Scientist: The target is a bacterial Hpt domain-containing protein.

Target sequence: MTEQNLPTEHHEHEAMIDWSILEMLRSLRKKDGPDPGTKLINIFISSSPALLNSMQAAIQAASPESLANAAHSMKSGSLNMGATGLGELCAKLEQIGRSGTMNEAEDLLAKINREYVAVVAAFEKKLTEN

Starting binder: SLEALSEAQRTLRDEIRDQMKKYGKDIPEEAKRFLERILEALADVRTESEVKLLRQSVDVVLEEIKQ

Structure prediction before any mutation:
């Protein structure tokens, strides 16, 4: 007797990050001083939830301009930190807002949230490395 | 407002350029590259909040190049 199970493979989502930007920031560290890479990671992590909430609220309010502005802000912050996958997803959501055609905005925001979680996990792991 | 955004944008841009001139060739190459990336991002800002976030990044780097 063979039971066909649905695939149970866990596909961990890996963040698309250009690590050379964080490495550049860390190279500026003064001896025995705080790590500038850590500071910028913490700024990104602390500021991103408000932007994600703004995107969700803009979709719920059917406000394309608000959506485009919040998505643009998160695109900029992501690219400045080397989170290239997250930045590209935010660029797509920005275009949705600019076009005024809100179709698929919720699906794209779900992808953004998933990539954001992966980015945060990767950044936090990096913070534990010397 | 658009006027407040333009003023915030100009203020940060001018500060970055003044600091880079102040340090001249003493600025670490990595800091210069990062600040140039920020100047590119600054040219495309859409909101004062974006300028504020860029300023936070600039302040971190400028603090590292201070003595």
């Amino acid at each position: 007797m063979t039971e066909q199970n649905l695939p149970t493979e866990h596909h961990e989502h890996e963040a698309m990050i250009d690590w050379s930007i964080l490495e550049m920031l860390r190279s500026l560290r003064k001896k025995d001083g705080p790590d500038p890479g850590t500071k910028l990671i913490n700024i990104f992590i602390s500021s991103s939830p408000a932007l994600l909430n703004s995107m969700q609220a803009a979709i719920q309010a059917a406000s394309p301009e608000s959506l485009a502005n919040a998505a643009h802000s998160m695109k900029s912050g992501s690219l400045n930190m080397g989170a290239t996958g997250l930045g590209e997803l935010c660029a797509k959501l920005e275009q949705i807002g600019r076009s005024g055609t809100m179709n698929e905005a919720e699906d794209l925001l779900a992808k953004i949230n998933r990539e954001y979680v992966a980015v945060v996990a990767a950044f936090e792991k990096k913070l534990t490395e010397n | 407002s658009l006027e407040a955004l333009s003023e915030a944008q100009r203020t940060l841009r001018d500060e970055i350029r003044d600091q880079m001139k102040k340090y001249g060739k003493d600025i670490p190459e990595e800091a210069k590259r990062f600040l140039e990336r920020i100047l590119e991002a600054l040219a495309d800002v859409r909101t004062e909040s974006e300028v504020k976030l860029l300023r936070q990044s600039v302040d971190v780097v400028l603090e590292e190049i201070k003595q």

All structures and binding effects here are computed, not measured.

Scientist: Is the candidate with Ala4 to Glu, Thr47 to Leu and Val61 to Ile a stronger binder than the starting design?

Colleague: Yes, it's predicted to be stronger, and all three mutations carry forward. In the binder's third helix, Val61 meets the target's Leu28, while the larger Ile reaches its Ile21 and Leu25, plausibly a better hydrophobic fit. Loop residue 47 keeps touching the target's Asn69, and position 4, in the first helix, has no lasting contact either way. No single mutation can take the credit.

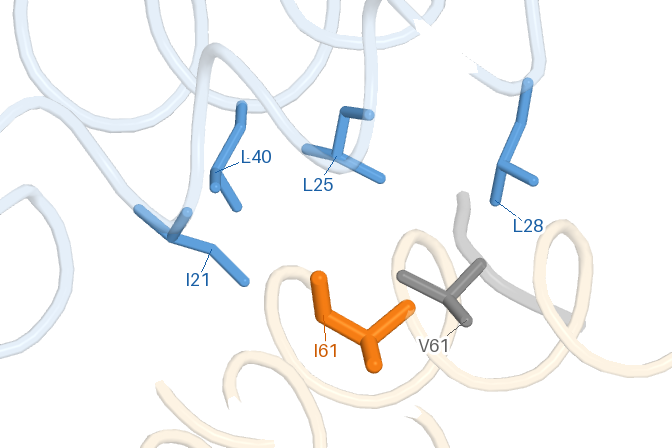
Val61 to Ile near target Ile21, Leu25, Leu28 and Leu40, with the old side chain gray, the new one orange and target residues blue. The close-ups each come from a single predicted structure, whose polar contacts are dashed; some don't hold up in repeat predictions, and the text doesn't count them.

Scientist: After Asp44 to Tyr and Leu47 to Gly, how well does it bind?

Colleague: Probably far less well, the predictions say. In the second helix, Asp44 rests against the target's His72, whereas Tyr hydrogen-bonds to it through its own backbone. Gly47 loses the target's Asn69, and the binder's Glu50 loses the target's Ser73. Glycine's flexibility may loosen this corner.

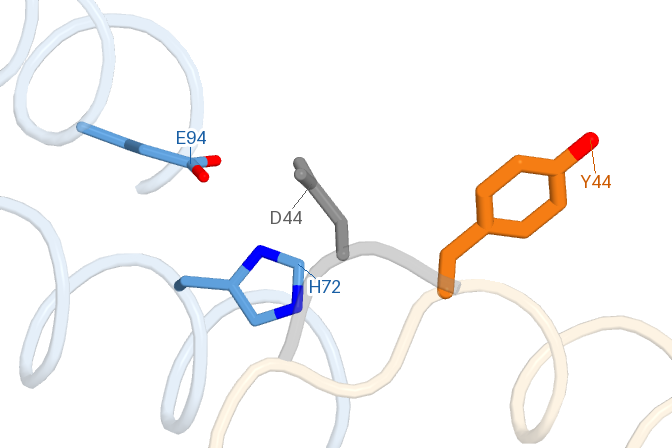
Asp44 to Tyr near target His72 and Glu94.

Scientist: Do Arg37 to Asn, Glu50 to Arg and Gln56 to Asn gain affinity?

Colleague: No, predicted affinity falls sharply, and the binder can't be placed reliably. Beforehand, Arg37 in the second helix touches the target's Leu79 and Gln56 in the third its Ile43. Glu50, also in the third, hydrogen-bonds to the target's His72, Ser73 and Ser76. Reversing its charge could break that network, though that's only an inference.

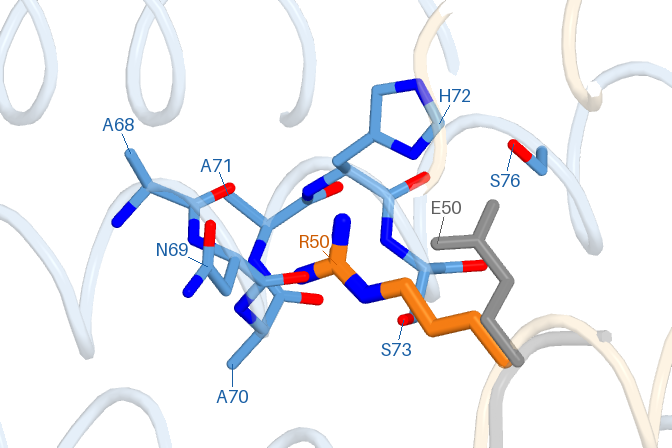
Glu50 to Arg, laid onto the earlier design's pose, near target Asn69, His72, Ser73 and Ser76.

Scientist: Ala41 to Gln with Ser57 to Met: good idea or bad idea for binding?

Colleague: Good idea; predicted affinity rises, and this becomes the best design so far. Both original residues only graze the target. From the second helix, Gln41 hydrogen-bonds to the target's Asn80 and Ser76 backbone. From the third, Met57 nestles among its Leu40, Ile43, Phe44, Gly77, Asn80 and Met81. The longer side chains seem to fill unused space, each matching the chemistry around it.

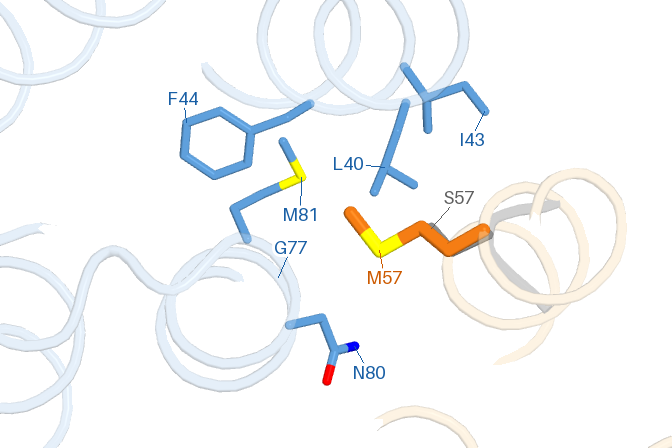
Ser57 to Met among target Leu40, Ile43, Phe44, Gly77, Asn80 and Met81.

Scientist: Are Leu47 to Ala, Leu53 to Met and Gln56 to Met harmful or helpful?

Colleague: Neither, by the predictions, so they aren't kept. In the third helix, Met53 meets the target's Ser47 and Gly77, which Leu only brushes, and Met56 retains its Ile43. But Ala47 loses the target's Asn69, and the binder's Glu63 loses a salt bridge to the target's Lys39. Gains and losses may cancel.

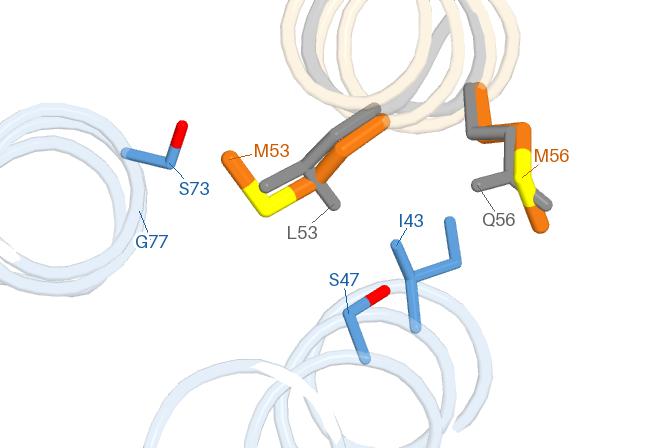
Leu53 to Met and Gln56 to Met near target Ile43, Ser47, Ser73 and Gly77.

Scientist: Does Glu30 to Lys with Phe34 to Met bind more strongly than the best design so far?

Colleague: No, it's modelled as weaker. Both sit in the second helix. Lys30 keeps the target's Ser20 and Met24. Phe34 spans the target's Ile21, Leu40 and Asn80, but Met holds only Ile21. The broad ring may cover this surface better, though the charge reversal could also matter.

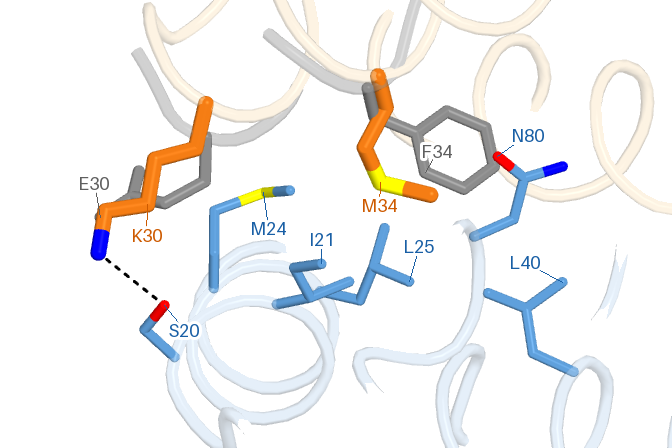
Phe34 to Met and Glu30 to Lys near target Ser20, Ile21, Met24, Leu40 and Asn80.

Scientist: How is binding after Gln41 to His and Glu64 to Gln?

Colleague: Probably poorer, going by the predictions. His41 lies against the target's Ser76 and Leu79 without the glutamine's hydrogen bonds, perhaps because a rigid ring can't adopt the same geometry. Late in the third helix, Gln64 touches the target's Leu25 and Pro36 just as Glu does, so position 41 is the likelier cause.

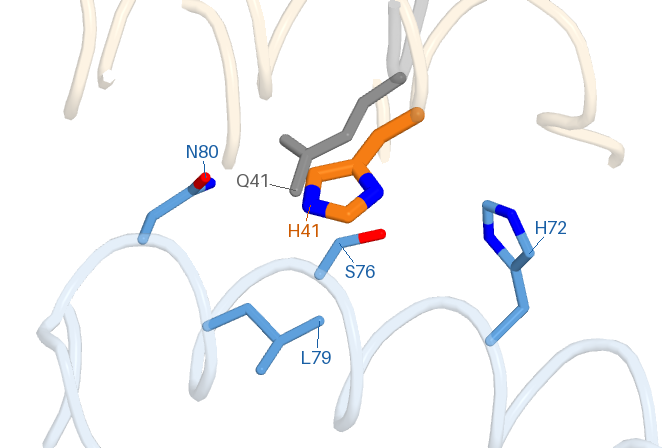
Gln41 to His near target His72, Ser76, Leu79 and Asn80.

Scientist: Is Asp44 to Asn with Gln56 to Glu a gain in affinity?

Colleague: No, predicted affinity is about unchanged. Asn44 gives up the hydrogen bond to the target's His72 but also removes a negative charge near its Glu94, possibly an even trade. Glu56 still meets the target's Ile43.

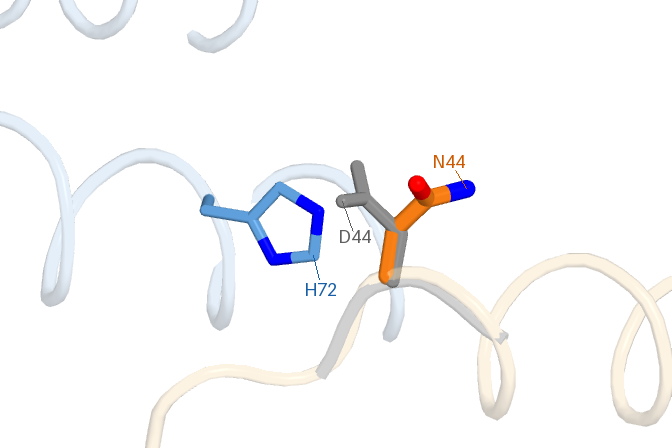
Asp44 to Asn beside target His72.

Scientist: Good or bad idea: Ile38 to Leu, Met57 to Gln and Val60 to Ile?

Colleague: Bad idea; computed binding drops steeply. Gln57 keeps the target's Leu40 and hydrogen-bonds to its Asn80, but loses the rest of that pocket, whose greasy walls probably suit an amide poorly. Leu38, in the second helix, largely lets go of Asn80. Ile60, in the third, adds the target's Pro36 and Leu40 to the Lys39 that Val touches, without rescuing the candidate.

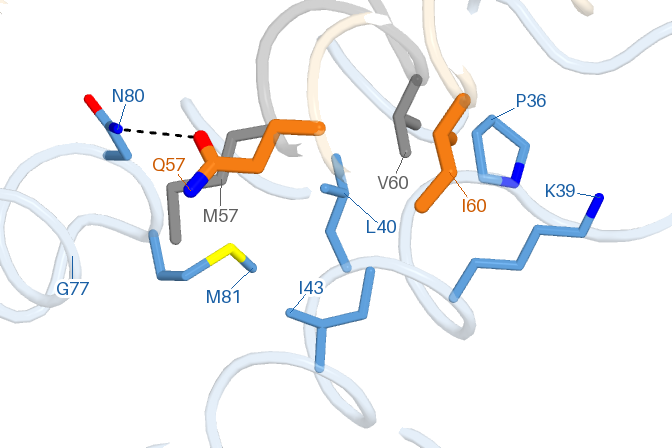
Met57 to Gln and Val60 to Ile near target Pro36, Lys39, Leu40, Ile43 and Asn80.

Scientist: Do Asp44 to Gln, Gln56 to Glu and Ile61 to Val hurt or help?

Colleague: Neither, apparently; predicted binding holds steady. Gln44 only grazes the target's His72, and Glu56 keeps its Ile43. Val61 loses the target's Ile21 and scarcely reaches Leu25, so isoleucine's extra reach seems dispensable here.

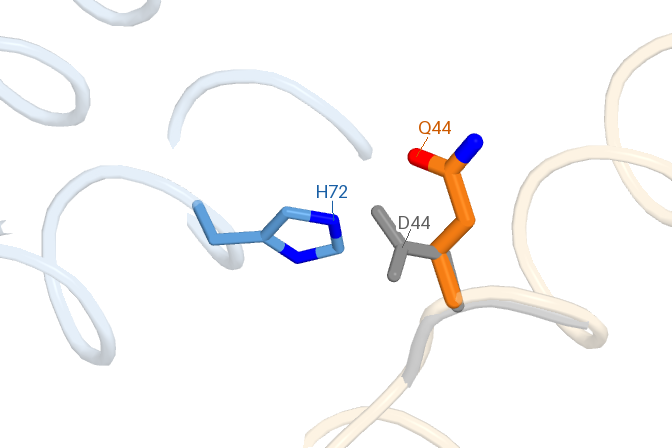
Asp44 to Gln beside target His72.

Scientist: Is the candidate with Ile38 to Leu and Gln67 to Val a stronger binder?

Colleague: No, it's predicted to be much weaker. Val67, at the binder's tail, can't make glutamine's hydrogen bond to the target's loop residue Lys30. Leu38 again recedes from the target's Asn80, and the binder's Pro28, Glu30 and Phe34 shift their contacts. Isoleucine's shape may help seat the second helix, but Leu38 never appears alone.

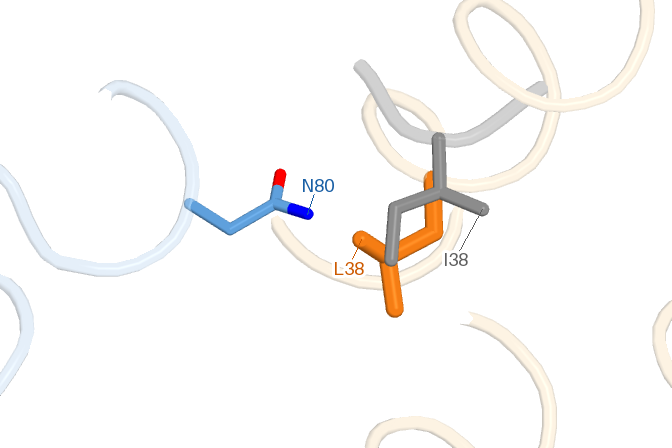
Ile38 to Leu beside target Asn80.

Scientist: After Phe34 to His, Arg37 to His and Glu64 to Ile, how well does it bind?

Colleague: It's expected to bind less well. His34 hydrogen-bonds to the target's Asn80 but loses its Ile21 and Leu40. His37 loses Leu79 and only skims Asn80, both of which Arg reaches. Ile64 adds the target's Leu28. Lost hydrophobic coverage plausibly outweighs these additions.

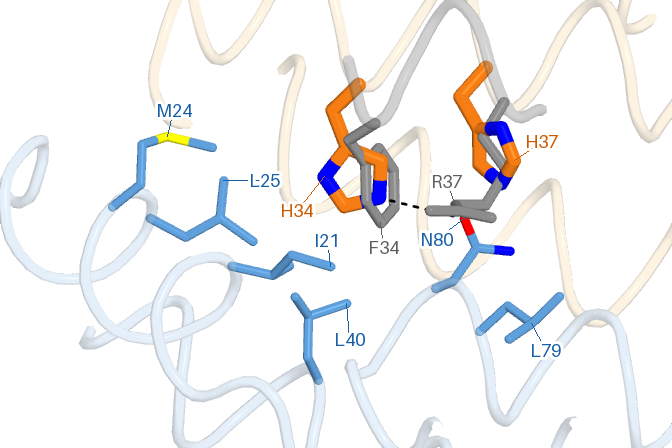
Phe34 to His and Arg37 to His near target Ile21, Leu40, Leu79 and Asn80.

Scientist: Do Glu50 to Asp, Ile61 to Arg and Glu63 to Leu improve affinity?

Colleague: No, predicted affinity falls a long way, and no trustworthy binding arrangement emerges. That leaves only inferences. Asp may be too short for Glu50's hydrogen bonds, Arg61 brings charge to the target's hydrophobic Ile21 and Leu25, and Leu63, in the third helix, can't form the salt bridge with its Lys39.

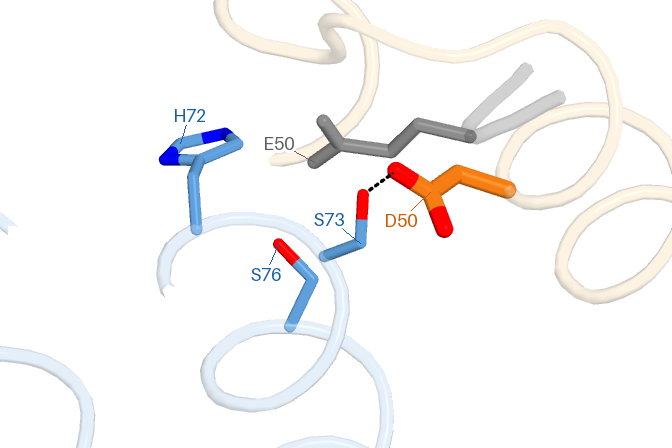
Glu50 to Asp near target His72, Ser73 and Ser76.

Scientist: What about Asp44 to Glu, Glu50 to Val and Ile61 to Thr, good idea or bad?

Colleague: Bad idea; modelled binding drops a great deal. Val50 still touches the target's Ser73, but its side chain can't hydrogen-bond. Glu44 only brushes the target's His72, and the more polar Thr61 slips away from its Ile21 and Leu25. Every candidate replacing Glu50 fares poorly, though always with other mutations.

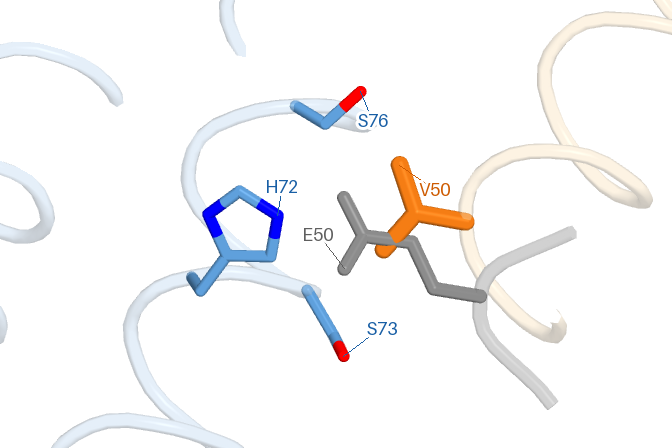
Glu50 to Val near target His72, Ser73 and Ser76.

Scientist: Is Leu53 to Val with Glu64 to Phe harmful or helpful?

Colleague: Harmful, the predictions suggest. Val53 gains firmer contact with the target's Ser47, and Phe64 trades its Leu25 for Leu28 while keeping Pro36. Elsewhere, the binder's Ile38 loses the target's Asn80, and Met57 loses Gly77. The ring may nudge the helices, but the contacts offer no clear explanation.

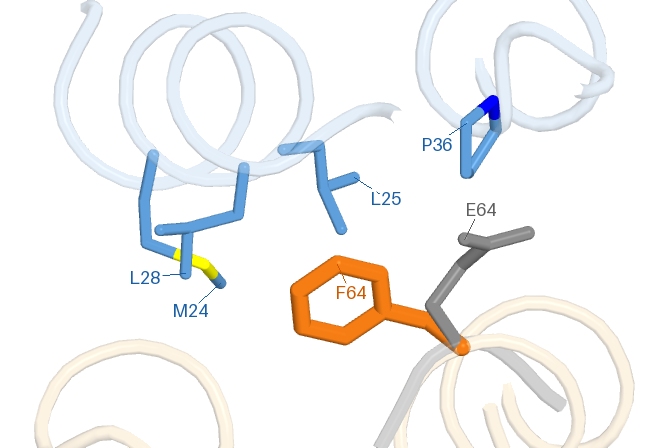
Glu64 to Phe near target Met24, Leu25, Leu28 and Pro36.

Scientist: Does the candidate with Ala31 to Pro, Phe34 to Val and Glu63 to Lys beat the best design so far?

Colleague: No, it's predicted to be far weaker, and the binder shifts on the target. Pro31 presses on the target's Met24 and Leu28 more than Ala does, but may distort the second helix. Val34 touches Met24 in place of the ring's wider footprint. Lys63 loses the salt bridge, its charge now matching that of the target's Lys39.

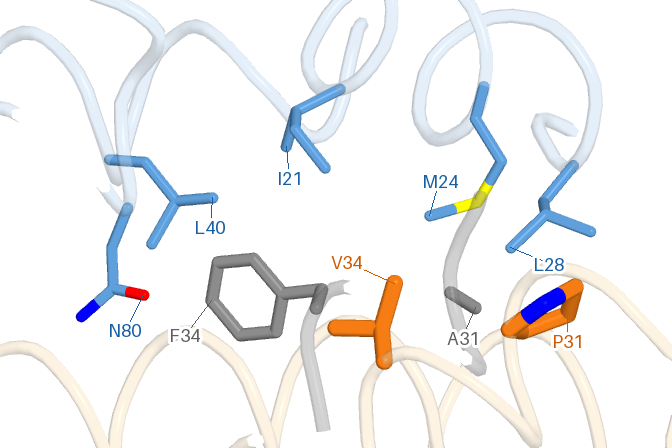
Phe34 to Val and Ala31 to Pro near target Ile21, Met24, Leu28, Leu40 and Asn80.

Scientist: Which design is best overall?

Colleague: The one carrying Ala4 to Glu, Ala41 to Gln, Thr47 to Leu, Ser57 to Met and Val61 to Ile. It's predicted to bind far better than the start, with a confidently modelled interface.

Final binder: SLEELSEAQRTLRDEIRDQMKKYGKDIPEEAKRFLERILEQLADVRLESEVKLLRQMVDVILEEIKQ

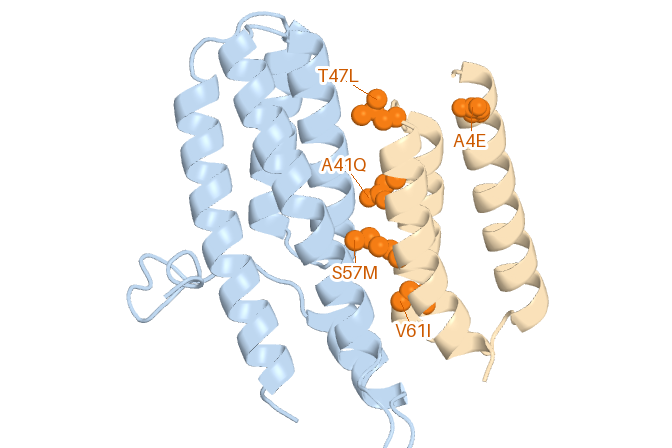
The final complex, with the target pale blue, the binder pale orange and side chains that differ from the start as orange spheres.

Scientist: So what does this target want from a binder?

Colleague: The predictions favor a hydrophobic center with well-placed hydrogen bonds beside it, although the mutations come in groups, so individual roles are inferred. The binder's Met57 fills the pocket around the target's Leu40, Ile43 and Phe44, and the ring of Phe34 covers the target's Ile21 and Leu40. Binder position 61 suits Ile or Val. Gln41 bonds to the target's Ser76 and Asn80, and Glu50 to its His72, Ser73 and Ser76, so both seem to need long polar side chains.

The binder's Arg37, Ile38, Glu63 and Gln67 look worth keeping, while position 56 tolerates Met or Glu, and position 44 Asn or Gln. The predictions argue against polar residues at 57 or 61, smaller ones at 34, replacing Glu50, and possibly Pro31 or the pairing of Tyr44 with Gly47.